Interviewer: A helix lysine of the target, a plasmid stabilization system protein, meets both chains of this antibody Fv. These are the sequences.

Target: MSRTILLEKHALKFLEKLDKDTACRIVEKLERLENDSIPPDARKLISLKQSSYRIRVGDYRILYRIEKDSIVVFSINKRSVVYKR

Starting antibody: VH: QVQLKESGPGLVAPSQSLSITCTVSGLSSPLSLMNWVRQPPGKGLEWLGMILGKGIQAYNSTLKSRLSISKDNSKSQIFLKMNSLQTIDDARYYCVRSKLSKGYLEYWGQGTLVTVSA VL: QAVVTQESALTTSPGETVTLTCRSSTGAVDDDHDPNWVQEKPDHLFTGLIGATNNRVPGVPARFSGSLIGDKAALTITGAQTEDEAIYFCALDLFVNWVFGGGTKLTVL

How does the antibody sit?

Designer: That lysine, Lys9, and nearby Lys13 form salt bridges with the light chain (LC). The heavy chain (HC) pairs with a target strand at Ile5 and Leu7 and covers helix residues such as Val27. Numbering is sequential along each chain. All structures and binding effects here are computed, with no experimental measurement behind them. Each variant is compared with its parent, the best design so far.

Interviewer: What do HC G55M, HC Y59I and LC N97T do?

Designer: In CDR-H2, Gly55 grazes target Thr4 and Ile5, and Tyr59 rests on Leu6. In CDR-L3, Asn97 brushes Lys9. The variant is predicted to weaken binding. Met55 reaches target Ile5, Glu31 and Glu34, but Ile59 hardly meets Leu6, and LC Asp34 loses its salt bridge to Lys17. The losses may outweigh the gains.

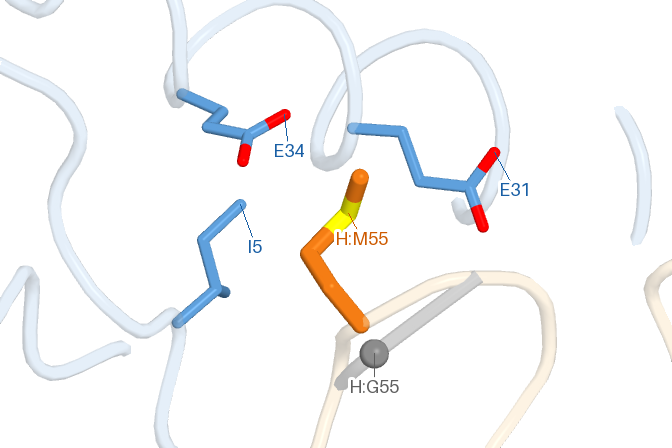
HC G55M near target Ile5, Glu31 and Glu34, with the old side chain gray, the new one orange and target residues blue. Dashes in these pictures mark polar contacts in a single prediction; the text counts only contacts that most of the models share.

Interviewer: And HC Q57K with LC W98L?

Designer: Gln57 makes backbone hydrogen bonds with target Ile5 and Leu7 and touches Leu6, while Trp98 leans on Lys9. The pair is predicted to diminish binding sharply. No reliable binding geometry emerges, so contacts cannot explain why.

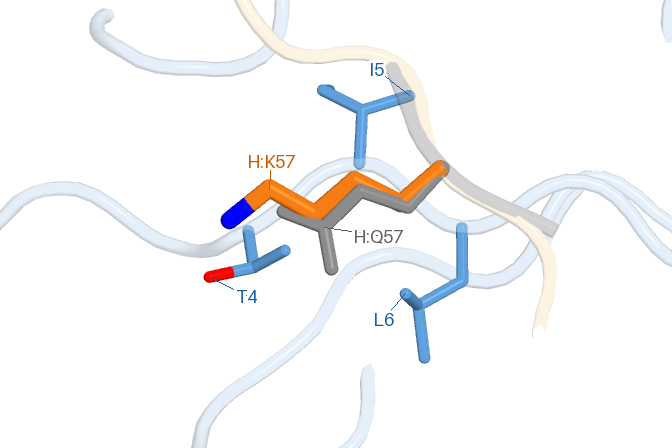
HC Q57K beside target Thr4, Ile5 and Leu6.

Interviewer: What about LC V96E alone?

Designer: Val96, in CDR-L3, only skims target Lys9. The mutation is predicted to boost binding and enters the parent. Glu96 is just as peripheral, and LC Trp98 slips off Lys9. Negative charge near a lysine-rich helix may help, though no new salt bridge appears.

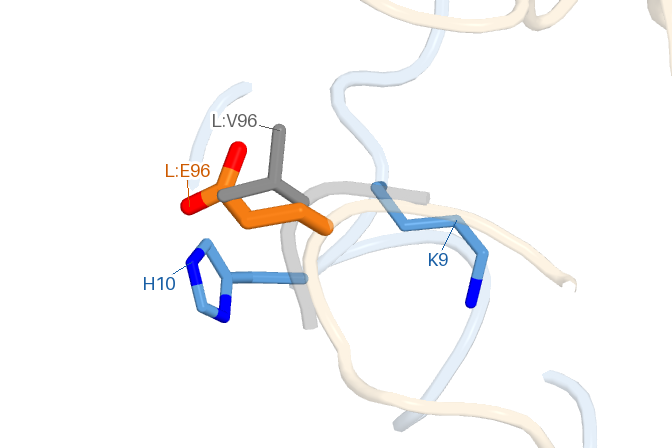
LC V96E near target Lys9 and His10.

Interviewer: How do HC G55S and A58M fare?

Designer: Gly55 makes little contact, and Ala58 touches target Leu7. Together they are predicted to strengthen binding, and both stay. Ser55 hydrogen-bonds to target Glu34, while the longer Met58 lies against Lys9 and Leu12. Either could account for the gain, which comes despite losing the bridge to Lys17.

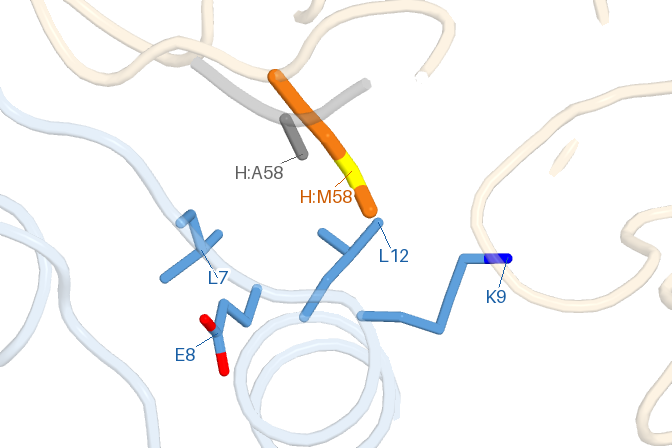
HC A58M with target Leu7, Glu8, Lys9 and Leu12.

Interviewer: What follows from HC L31D, Y59K and S101A?

Designer: Leu31, in CDR-H1, covers target Lys20, Ala23, Cys24 and Val27. Tyr59 rests on Leu6, and Ser101, in CDR-H3, brushes Glu16. Predicted binding is essentially unchanged, so the parent stands. Asp31 keeps only Lys20 and Cys24, Lys59 leaves Leu6, and Ala101 adds little. HC Pro30 gains contact with target Val27 and Glu28, perhaps compensating.

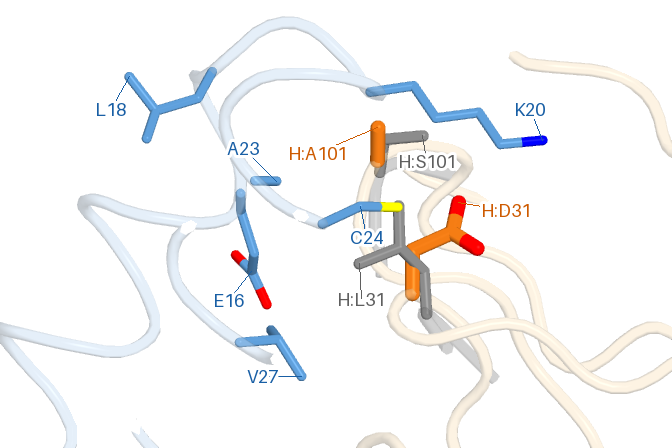
HC L31D and S101A with target Glu16, Lys20, Ala23, Cys24 and Val27.

Interviewer: And HC S101L, HC G103R and LC F95G?

Designer: Ser101 skims target Glu16, Gly103 has no lasting contact, and Phe95 now only grazes Lys9. This combination is predicted to boost binding and becomes the parent. Leu101 lies against target Glu16 and Lys20, and Arg103 also meets Glu16. Longer CDR-H3 side chains plausibly cover more of the helix, though removing the phenyl ring could contribute too.

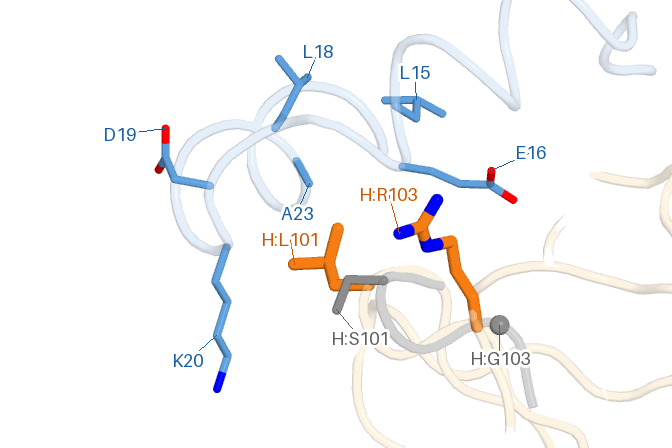
HC S101L and G103R near target Leu15, Glu16 and Lys20.

Interviewer: What happens with HC Q57V, HC M58E and LC D93Y?

Designer: Gln57 pairs with the target strand, Met58 touches Glu8, Lys9 and Leu12, and Asp93 bridges to Lys9 and Lys13. These mutations are predicted to weaken binding greatly, and the model finds no convincing complex. Placing a charge against Leu12 or removing the lysines' acidic partner could each be costly.

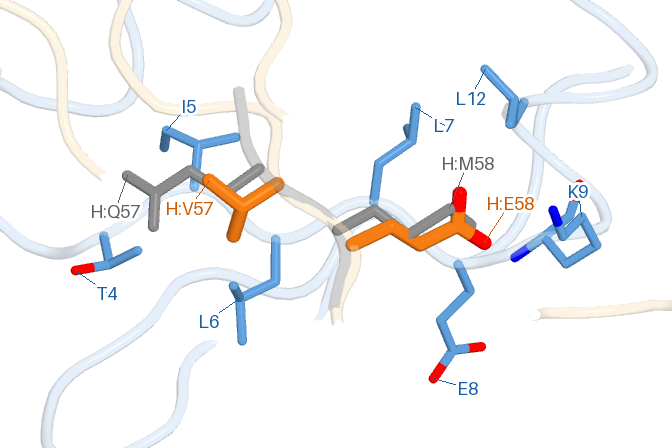
HC M58E and Q57V overlaid on the parent's pose, with target Thr4 through Lys9 and Leu12.

Interviewer: What about HC Q57K with LC D34N and L94I?

Designer: Gln57 holds its backbone bonds. Asp34, in CDR-L1, bridges to target Lys13 but sits near the like-charged Glu16, and Leu94 has no stable contact. The set is predicted to strengthen binding and is carried forward.

Lys57 keeps the strand pairing and adds target Thr4. Asn34 leaves the interface, and Ile94 brushes Lys9. HC Arg103 now forms a salt bridge with Glu16, and LC Asp32 with Lys13, so relieving repulsion may let the charges pair better. Since Lys57 is tolerated here, LC W98L looks the likelier cause of the earlier loss, although the parent differs.

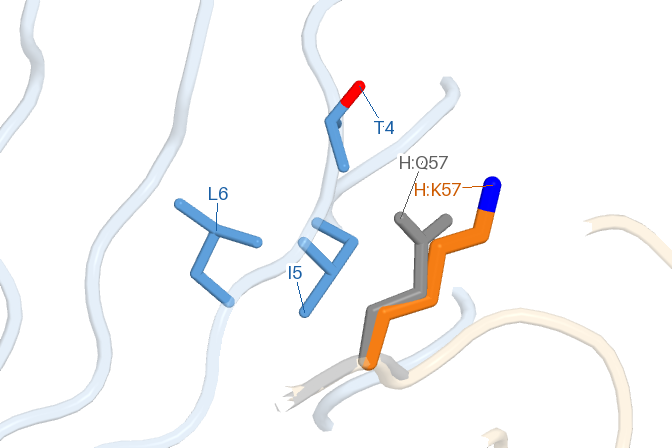
HC Q57K beside target Thr4, Ile5 and Leu6.

Interviewer: And HC L31M, HC L52W and LC E96Y?

Designer: Both leucines touch target Val27, with Leu31 extending to Lys20, Ala23 and Cys24. Glu96 skims Lys9. A steep drop is expected: the variant is predicted to diminish binding and has no dependable placement. Tryptophan may crowd the Val27 patch, but its effect is not isolated.

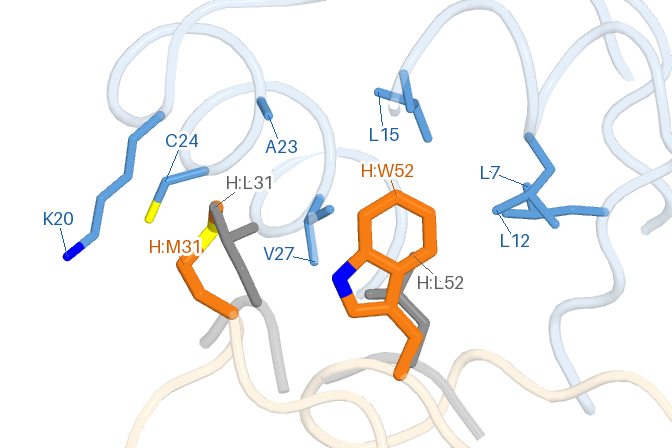
HC L31M and L52W near target Leu15, Lys20, Cys24 and Val27.

Interviewer: What does LC D32N do?

Designer: Asp32 meets target Lys13 through a backbone hydrogen bond and a salt bridge. The mutation is predicted to leave binding about level and is not kept. Asn32 retains just the hydrogen bond. The charge seems dispensable, perhaps because LC Asp93 also pairs with Lys13.

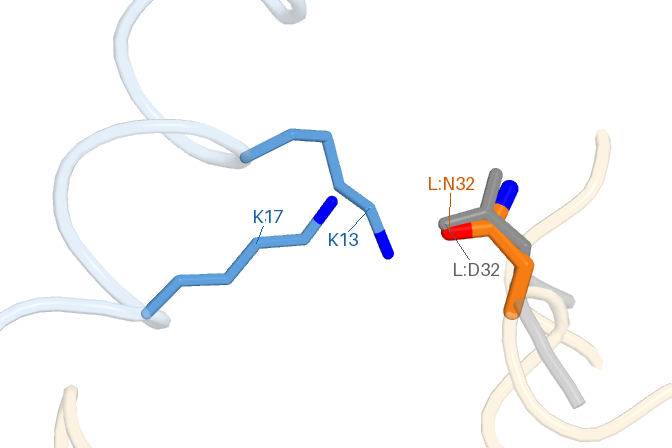
LC D32N near target Lys13 and Lys17.

Interviewer: And HC S55R?

Designer: Ser55 hydrogen-bonds to target Glu34. Predicted binding hardly moves, so serine stays. Arg55 forms a salt bridge with Glu34 and touches Ile5 and Glu31. The cost of desolvating and ordering a long charged side chain may cancel those additions.

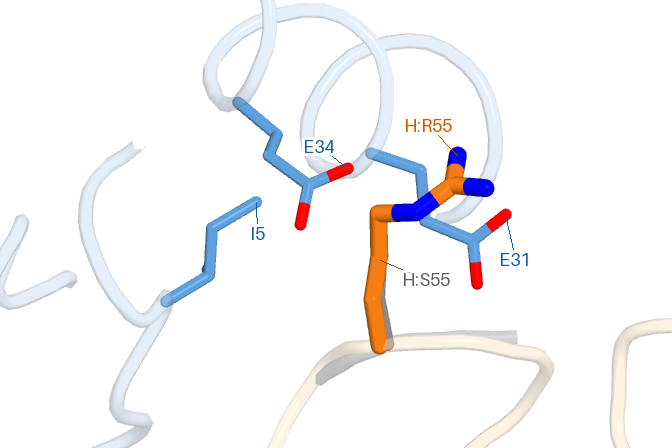
HC S55R with target Ile5, Glu31 and Glu34.

Interviewer: How about HC L52S with I56A?

Designer: Leu52 touches target Val27, and Ile56 nestles among Ile5, Leu7, Val27, Leu30 and Glu31. The pair is predicted to weaken binding severely, with no credible docking. Shrinking both probably leaves the hydrophobic surface between strand and helix unfilled.

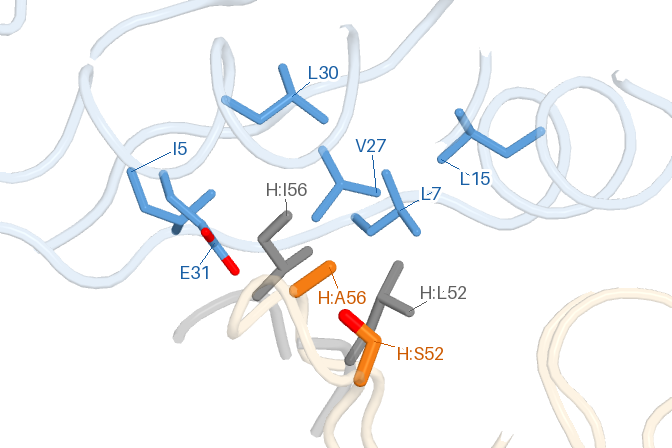
HC I56A and L52S overlaid on the parent's pose, with target Ile5, Leu7, Val27, Leu30 and Glu31.

Interviewer: What of HC S55Y and LC G95R?

Designer: Ser55 bonds to target Glu34, and Gly95 now has a backbone hydrogen bond to Lys9. This variant is predicted to diminish binding markedly. Tyr55 lies against Glu31 and Glu34 and makes a backbone bond to Glu31, but both original bonds disappear. Arg95 scarcely reaches Lys9 and brings positive charge toward a lysine. Since position 55 accepts arginine, size alone there is an unlikely explanation.

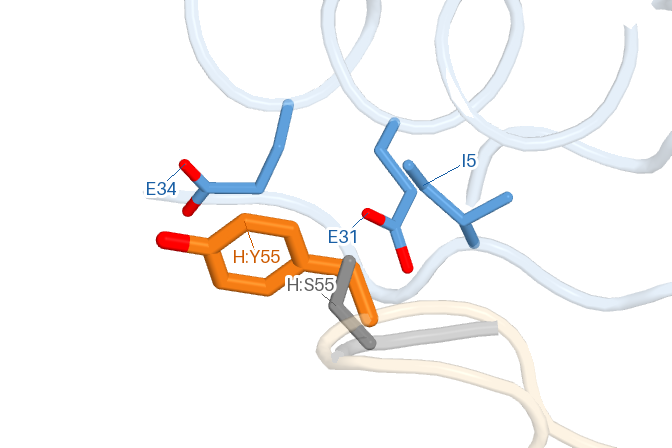
HC S55Y with target Ile5, Glu31 and Glu34.

Interviewer: And HC L52I, HC R103K and LC D93G?

Designer: Leu52 contacts target Val27, Arg103 touches Leu12 and bridges to Glu16, and Asp93 pairs with Lys9 and Lys13. The trio is predicted to weaken binding by a wide margin. Ile52 loses Val27, Lys103 touches Glu16 without a salt bridge, and Gly93 cannot pair with either lysine. Even conservative swaps can alter contacts, and the damage may be shared.

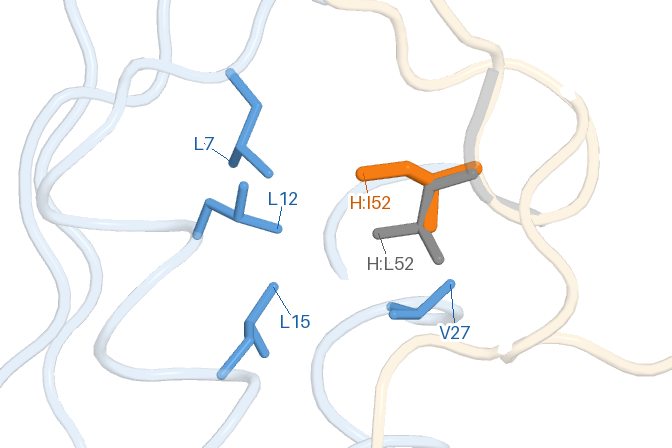
HC L52I with target Leu7, Leu12, Leu15 and Val27.

Interviewer: What does HC I56L do?

Designer: Ile56 sits among target Ile5, Leu7, Val27, Leu30 and Glu31. Binding is predicted to stay much the same, and the parent stands. Leu56 touches the same residues, suggesting that hydrophobic volume matters more here than branching.

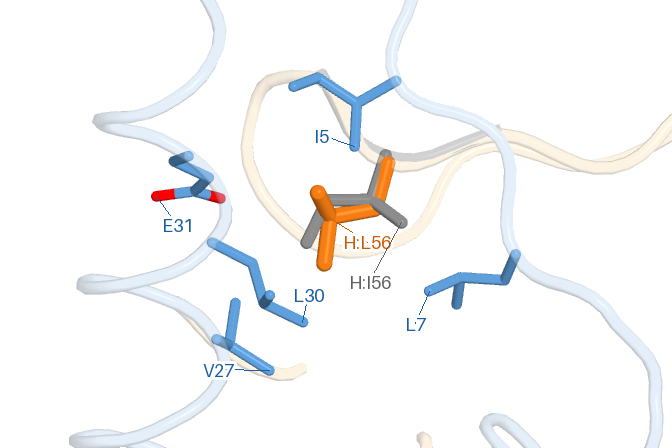
HC I56L among target Ile5, Leu7, Val27, Leu30 and Glu31.

Interviewer: Which design is best overall?

Designer: The one carrying HC G55S, Q57K, A58M, S101L and G103R, with LC D34N, L94I, F95G and V96E. It is predicted to strengthen binding greatly over the start, and its interface is modelled with confidence.

Final antibody: VH: QVQLKESGPGLVAPSQSLSITCTVSGLSSPLSLMNWVRQPPGKGLEWLGMILGKSIKMYNSTLKSRLSISKDNSKSQIFLKMNSLQTIDDARYYCVRSKLLKRYLEYWGQGTLVTVSA VL: QAVVTQESALTTSPGETVTLTCRSSTGAVDDDHNPNWVQEKPDHLFTGLIGATNNRVPGVPARFSGSLIGDKAALTITGAQTEDEAIYFCALDIGENWVFGGGTKLTVL

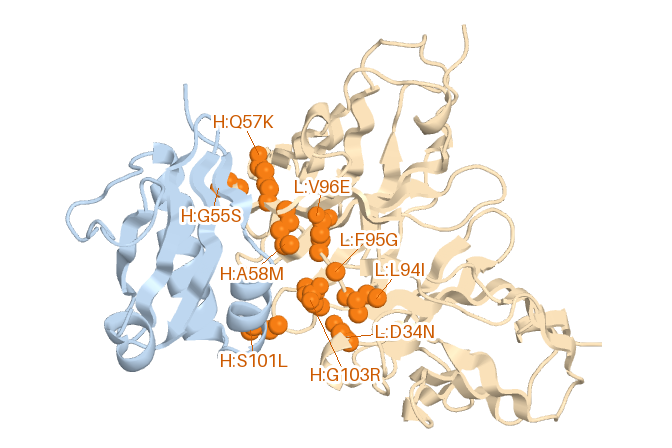
The final complex, with the target pale blue, the antibody pale orange and mutated side chains as orange spheres.

Interviewer: What does this target want from a binder?

Designer: The predictions favor aliphatic side chains between its strand and helix: leucine at HC 52 against Val27, and isoleucine or leucine at HC 56. They favor backbone pairing at HC 57, methionine at HC 58 against Leu12, and serine or arginine at HC 55 for Glu34. HC Leu101 and Arg103 suit the surface around target Glu16, while LC Asp93 and Gly95 suit the Lys9 and Lys13 patch.

They argue against shrinking HC 52 and 56 together and, more tentatively, against acidic crowding near target Glu16. Replacing HC Leu52, LC Asp93 or LC Trp98, or putting arginine at LC 95, also looks risky, though each appears only alongside other mutations.